A binder for this site on Rpo5, a DNA-directed RNA polymerase subunit from the DPANN group, faces a mixed chemical problem. Leucines, isoleucines and prolines lie among charged side chains, so covering the greasy surface risks burying charges that then need partners in place of water.

The target sequence is: MHLEAKLLDNILIPKHEKLSAKETEAVLKKYKITTVELPKILKTDPALSEMKVNAGDVIKITRKSQTAGESFYFRVVIEGK

The starting binder is an antibody Fv: VH: QVQLQESGPGLVKPSETLSLTCTVSGNSVRKYYLHWVRQAPGKGLEWLGVITGSGSTYYNTPFTSRLTISVDTSKNQFSLKLSSVTAADTAVYYCARGMEAAFDHWGQGTLVTVSS VL: EIVLTQSPDFQSVTPKEKVTITCRASQSVFQDLHWYQQKPDQSPKLLIKHVDESASGIPSRFSGSGSGTDFTLTINSLEAEDAATYYCQQLSNNPYTFGQGTKLEIK

Predicted starting complex, target first:
């Protein structure tokens, strides 16, 4: 499940996709961390507004890189208050 | 053209509540992260907290007992209340808009002085 | 709390020179490292987001690099209007913190 890159008020919103449990495990193993160490994204983040996500889900964000063509960012969903 | 503007009293007495409003034009507050940041005179920047348009908040941990951020989507505004202030809370207060974490638009800032 | 330590605190520089400002994080902030410019009596302005991505309208002489805990803002061929205080910021974990700032002045 994912949202393609799109414009919002002339701001390019990069591709956001929810990782599977297997994909999540691979990312955490690569960085030798748990989801506690990942950067956070609020469940109510506007970029996630058309996705169904729960706290603990890991989101992959694909951005254009000036040096590598693409780069990948990972965030764990939190509820906030 | 997106613009953010802070408003509120510039002088607050110790132990009282500091209250500010940020008015946003050029975009709906529902679509963005809405942050408060402050800067004590001659010092660096300190993040206070964030709210989304749906009302979810995430506060700087030491402020959780004193800080309330709220949003009023009908007025396209969000606000800050900081209770039990002291002279250490004297600062320029900025509101800022965030998308994907980065703070890409900032208000002009408003100085709030905490003094008897 | 993630502490961001900038270096140097202050630098007096000549126009046209290359300037390098570093930011070191006390633990990994991954790619959630951003740079801001603040001129006297002005609000901060976003320069670089996500380590190396220029914000809209930022001159090409500004670039960012780094990963994990060690990050650099570079100004290639400094101009007089670049005199300001520069801050790095992490948004990896609460509290979201800024570096202490680096003040650049023109000789």
């Amino acid at each position: 499940m994912h949202l393609e890159a799109k414009l919002l008020d002339n701001i390019l919103i990069p591709k956001h996709e929810k990782l599977s449990a297997k994909e999540t495990e691979a990312v955490l193993k690569k960085y030798k961390i748990t989801t506690v160490e990942l950067p956070k994204i609020l469940k109510t983040d506007p970029a996630l507004s058309e996705m169904k996500v729960n706290a603990g889900d890991v989101i992959k964000i694909t951005r254009k890189s000036q040096t590598a063509g693409e780069s990948f960012y990972f965030r764990v969903v939190i509820e906030g208050k | 053209q997106v613009q953010l503007q802070e408003s509120g009293p510039g002088l607050v007495k110790p132990s009282e509540t500091l209250s500010l409003t940020c008015t946003v034009s050029g975009n709906s507050v529902r679509k963005y992260y809405l942050h408060w940041v402050r800067q004590a005179p001659g010092k660096g920047l300190e993040w206070l907290g964030v709210i989304t348009g749906s009302g979810s908040t995430y506060y700087n941990t030491p402020f959780t007992s004193r800080l309330t951020i709220s949003v009023d989507t009908s007025k396209n505004q969000f606000s800050l209340k900081l209770s039990s202030v002291t002279a250490a809370d004297t600062a320029v207060y900025y509101c800022a808009r965030g998308m994907e974490a980065a703070f890409d638009h900032w208000g002009q800032g408003t100085l709030v002085t905490v003094s008897s | 709390e993630i502490v961001l330590t900038q270096s140097p605190d202050f630098q007096s520089v000549t126009p046209k020179e290359k300037v390098t400002i570093t930011c070191r994080a006390s633990q990994s902030v991954f790619q959630d490292l951003h740079w801001y410019q603040q001129k006297p009596d002005q609000s901060p302005k976003l320069l670089i987001k996500h380590v190396d991505e220029s914000a809209s309208g930022i001159p090409s002489r500004f670039s960012g690099s780094g990963s994990g805990t060690d990050f650099t803002l570079t100004i290639n061929s400094l101009e007089a209007e670049d005199a300001a205080t520069y801050y790095c910021q992490q948004l990896s974990n609460n509290p979201y913190t800024f570096g202490q700032g680096t003040k650049l002045e023109i000789k």

Binder residues carry the prefix VH or VL, and unprefixed residues belong to the target. Numbering is sequential along each chain and follows no antibody scheme. However plausible, all structures and binding effects here are computed, not measured. Each mutant is made from, and compared with, the best design so far, called the incumbent.

The first change, VH A101Q, is computed to give tighter binding. Alanine in CDR-H3 only grazes target R75, whereas glutamine lies against it and hydrogen bonds to both R75 and the backbone of K40. The added reach and polar tip probably explain the gain, and this mutant becomes the incumbent.

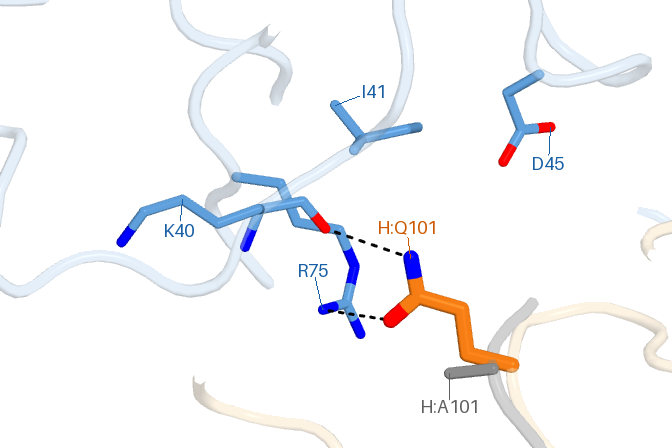
VH A101Q, with the old side chain gray, the new one orange, and target K40, I41, D45 and R75 blue. In every panel, a dashed line is a polar contact in that particular model; some don't hold up in repeat predictions, and the text doesn't count them.

With VH K31F, the predicted hold on the target is about unchanged. Lysine in CDR-H1 already rests on L8. Phenylalanine also covers D9, and neighboring VH Y32 shifts its packing from L8 to D9 and I11, for no clear net benefit. The incumbent stays.

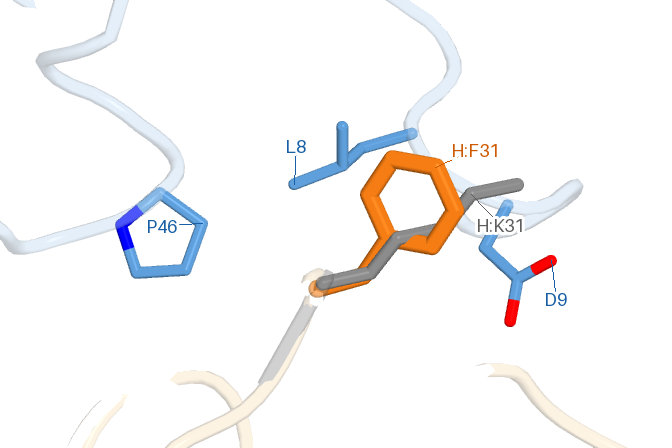
VH K31F beside target L8, D9 and P46.

The VH N27Y mutant is predicted to be impaired in binding. Asparagine merely brushes D9, and the tyrosine mutant cannot be placed reliably, so the contacts do not explain the loss.

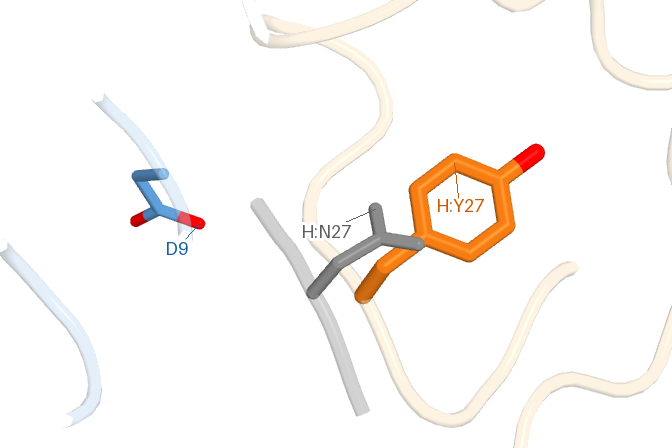
VH N27Y beside target D9.

With VH T52Y and VH M99Y in place, the target is expected to be engaged far worse than by the incumbent. The threonine hydrogen bonds to T44, and the methionine lies on L8, I11 and I13. The mutant's pose is uncertain. A rigid ring might crowd either spot, but neither change can be singled out.

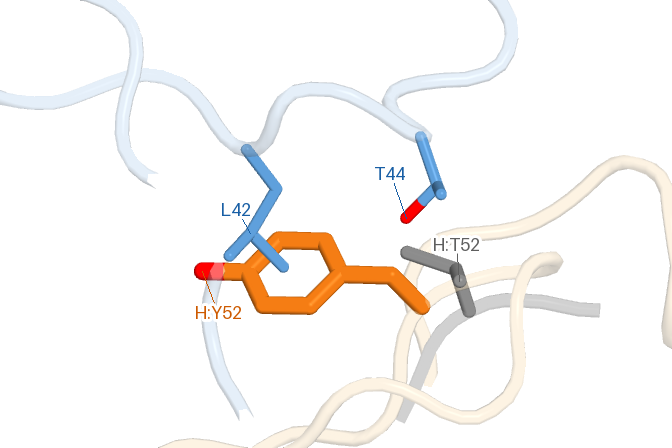
VH T52Y, laid onto the earlier design's pose, with target L42 and T44.

The predicted outcome of VH Y32V with VH T57L is a large loss of engagement. Valine cannot reproduce the tyrosine's hydrogen bond to D9 and may fall short of L8. VH T57 binds K81 backbone to backbone, which leucine could in principle also do, but there is no dependable structure and the two effects remain unseparated.

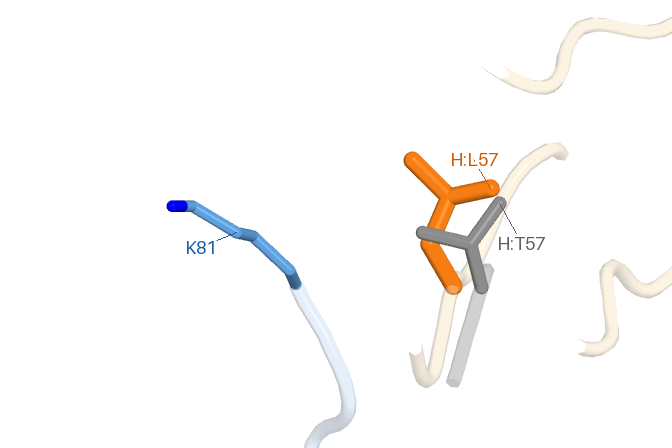
VH T57L beside target K81.

With VH Y32D, modelled binding comes out far weaker than for the incumbent. This isolates the tyrosine that contacts L8 and D9. No trustworthy pose emerges, but the likely trouble is trading a ring and hydrogen-bond donor for a negative charge beside acidic D9.

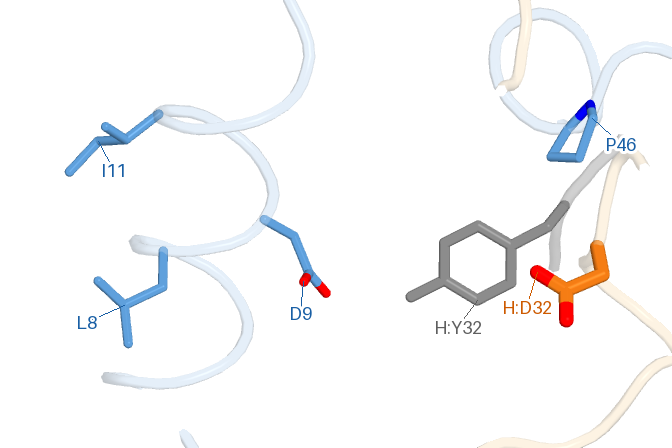
VH Y32D among target L8, D9, I11 and P46.

The computation for VL S92N gives weaker binding. This CDR-L3 serine lightly touches L38, P39 and K40. There may be little room for a larger side chain, though the mutant's placement is too uncertain to confirm that.

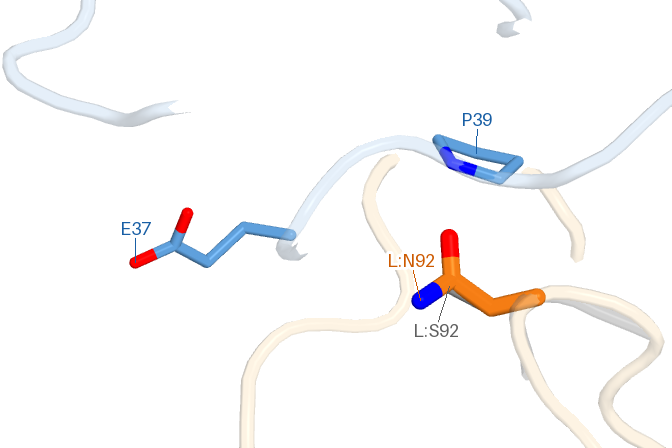
VL S92N beside target E37 and P39.

With VH E100K, the modelled hold on the target loosens greatly. Glutamate sits against P14 and forms a salt bridge with R63, which VL E53 also engages. The mutant has no reliable pose, but reversing the charge presumably turns attraction into repulsion.

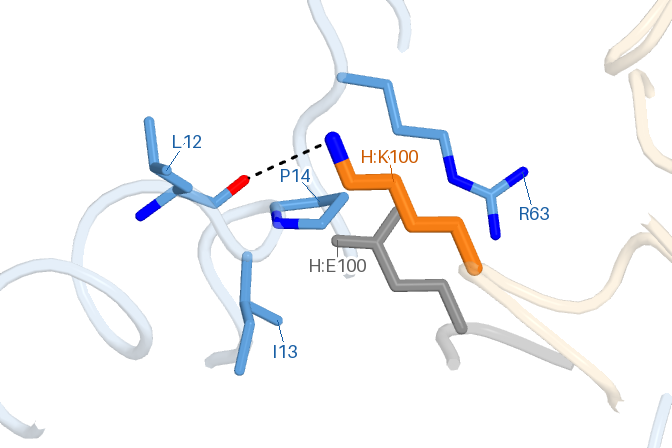
VH E100K with target L12, I13, P14 and R63.

In predicted binding, the VH Q101E mutant is impaired. Glutamine's contacts with R75 and the K40 backbone vanish, and glutamate forms nothing lasting in their place. An acid near arginine looks attractive, but it cannot donate a hydrogen bond as the amide does, and probably costs more to strip of water. Glutamine stays.

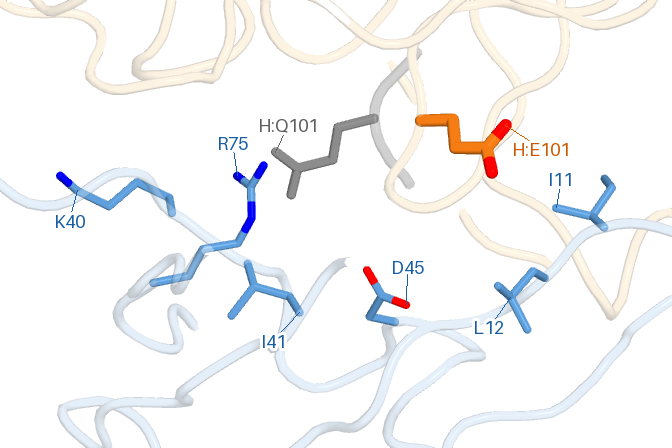
VH Q101E with target residues including K40, I41, D45 and R75.

With VH Y32P and VL S92I in place, predicted engagement is far worse than the incumbent's. Proline removes the side chain that meets L8 and D9 and constrains the loop, while isoleucine adds branched bulk near P39. Either could contribute, and the bound arrangement is unresolved.

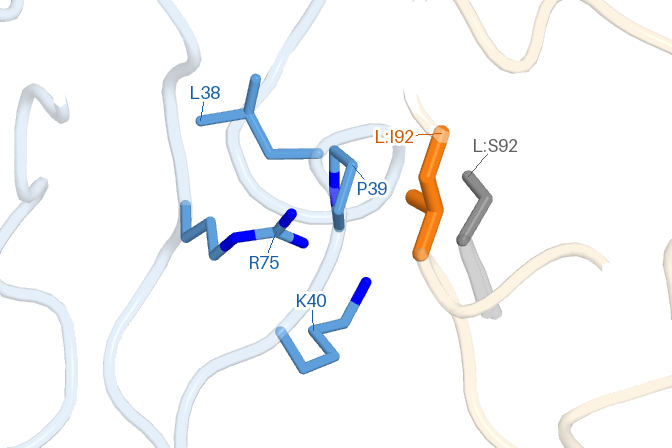
VL S92I, laid onto the earlier design's pose, with target L38, P39, K40 and R75.

The computed outcome of VL N94Y is improved engagement. Asparagine has no stable partner, whereas tyrosine lies across K40, L42 and I78 on the target's strands. Nearby, VL S92 gains a backbone hydrogen bond with K40 and VL N93 settles against that lysine, although VH loses some packing on L8 and I13. The ring seems to cover an underused nonpolar surface, and this mutant becomes the incumbent.

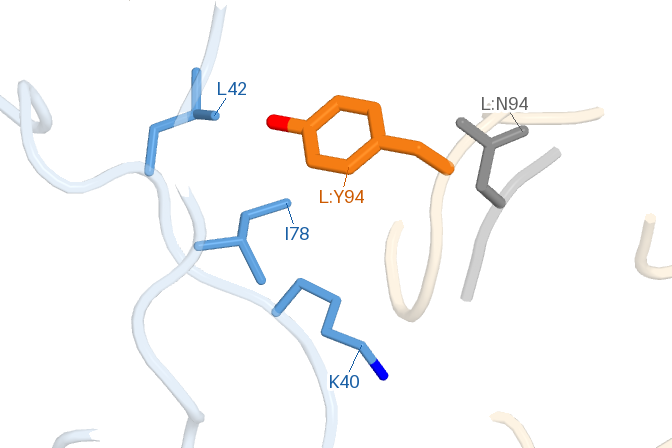
VL N94Y with target K40, L42 and I78.

With VH K31F and VH M99W, predicted binding comes out stronger than for the incumbent. In that design the lysine only skims P46, and the methionine has no persistent contact. Now phenylalanine covers L8 and D9, and tryptophan spans L8, I11 and I13, plausibly a good match for this greasy loop. VH K31F was neutral in an earlier background, but VH M99W is untested alone, so the credit belongs to the pair. Both are carried forward.

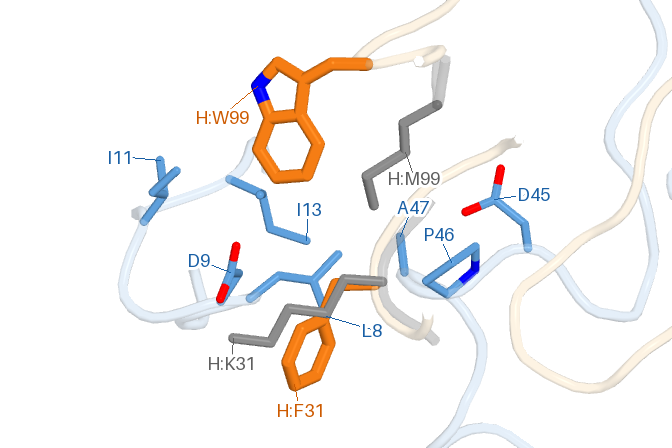
VH M99W and VH K31F with target residues including L8, D9, I11 and I13.

For VH T57A with VL Y94N, the computation gives weaker binding. Alanine keeps the backbone bond to K81, while asparagine gives up K40, L42 and I78, and its VL neighbors lose their contacts with K40. This mirrors the earlier gain from VL N94Y alone, though a cost from alanine cannot be excluded.

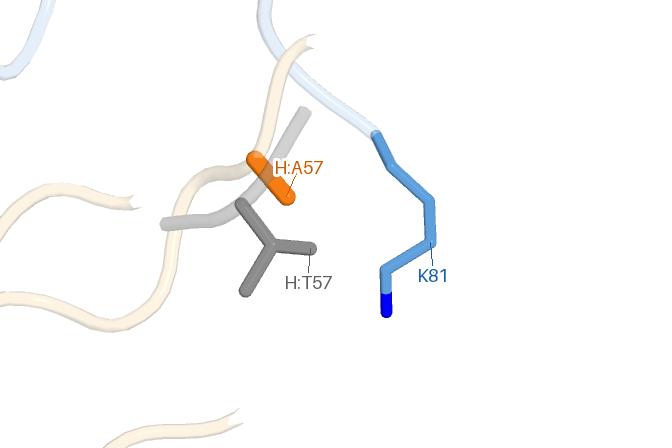
VH T57A beside target K81.

With VH S54D and VL N93E, the hold on the target is expected to loosen. Aspartate presses on T44, which serine hardly reached, and glutamate keeps asparagine's packing on K40 while adding a salt bridge. These contacts do not explain the loss, although the cost of dehydrating new charges might.

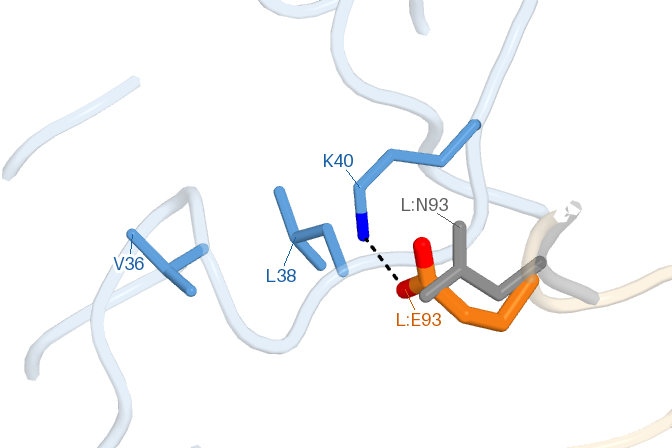
VL N93E with target V36, L38 and K40.

The VL F30D mutant is severely impaired in modelled binding. Phenylalanine in CDR-L1 rests on I33, E37 and P39. Aspartate yields no convincing pose, and it probably both uncovers nonpolar surface and repels E37.

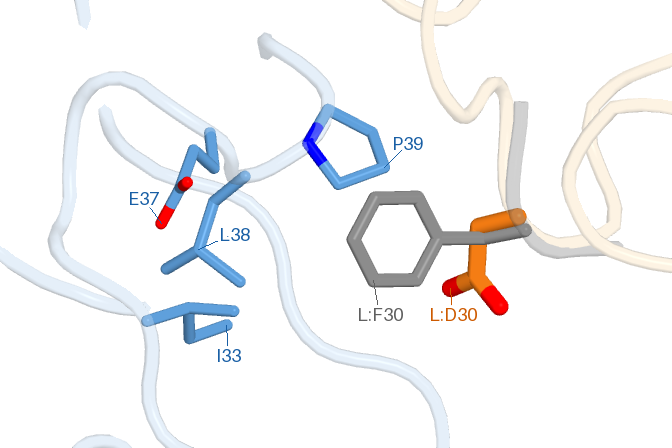
VL F30D with target I33, E37, L38 and P39.

With VH F31K and VH Q101E in place, the target is predicted to be engaged less well than by the incumbent. Lysine trades the ring's packing on L8 and D9 for glancing contact with D9 and P46, and VH W99 also loses L8. This time glutamate stays against R75 and forms a salt bridge, yet the pair still loses. Either change may contribute.

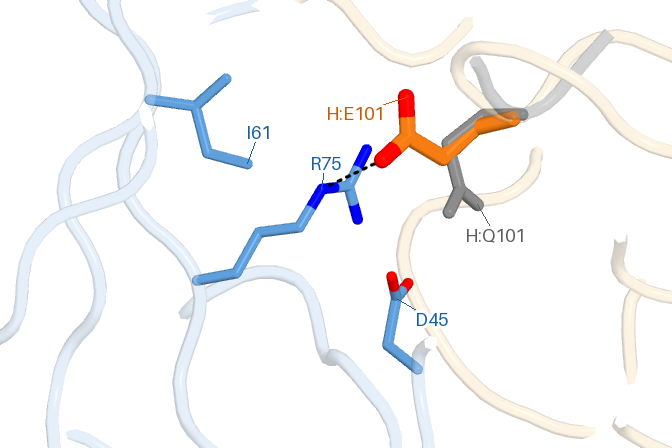
VH Q101E with target D45, I61 and R75.

With VH S56T, computed binding comes out about equal to the incumbent's. Serine already touches T44. Threonine adds a hydrogen bond to it and reaches G80, but VH T52 loses its packing on T44, perhaps cancelling the benefit. The change is not kept.

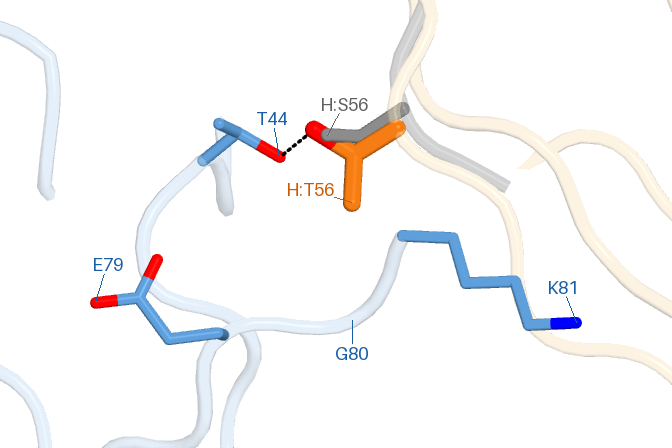
VH S56T with target T44, E79, G80 and K81.

The best design overall carries VH K31F, VH M99W, VH A101Q and VL N94Y. It is predicted to bind far better than the start, with moderate confidence in the modelled interface.

Its sequence is: VH: QVQLQESGPGLVKPSETLSLTCTVSGNSVRFYYLHWVRQAPGKGLEWLGVITGSGSTYYNTPFTSRLTISVDTSKNQFSLKLSSVTAADTAVYYCARGWEQAFDHWGQGTLVTVSS VL: EIVLTQSPDFQSVTPKEKVTITCRASQSVFQDLHWYQQKPDQSPKLLIKHVDESASGIPSRFSGSGSGTDFTLTINSLEAEDAATYYCQQLSNYPYTFGQGTKLEIK

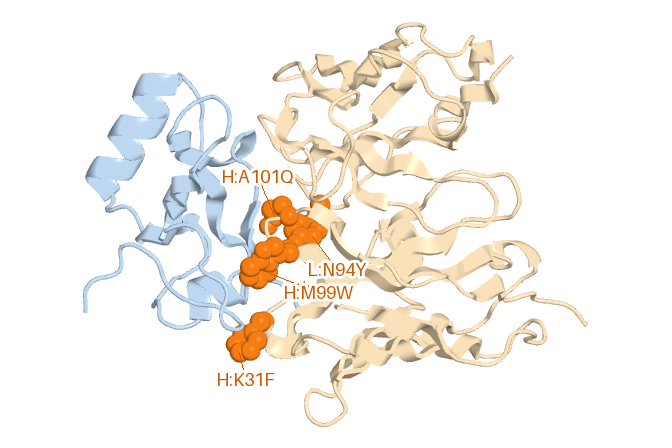
The final complex, with the target pale blue, the binder pale orange, and side chains that differ from the start as orange spheres.

For this target, the predictions favor aromatic side chains over the nonpolar patches: VL F30 on I33 and P39, VL Y94 on K40, L42 and I78, and VH F31 together with VH W99 on the loop from L8 to I13. Among the polar contacts, they favor tyrosine at VH 32 for D9, an acid at VH 100 for R63, and a neutral amide at VH 101 beside R75, which already has an acidic partner in VL D32.

They disfavor replacing VH Y32 or VL F30 with an acid, placing a positive charge opposite R63, and, for the changes tried, enlarging VL S92 or VH N27. An extra salt bridge or hydrogen bond in a model is not, by itself, grounds to expect tighter binding.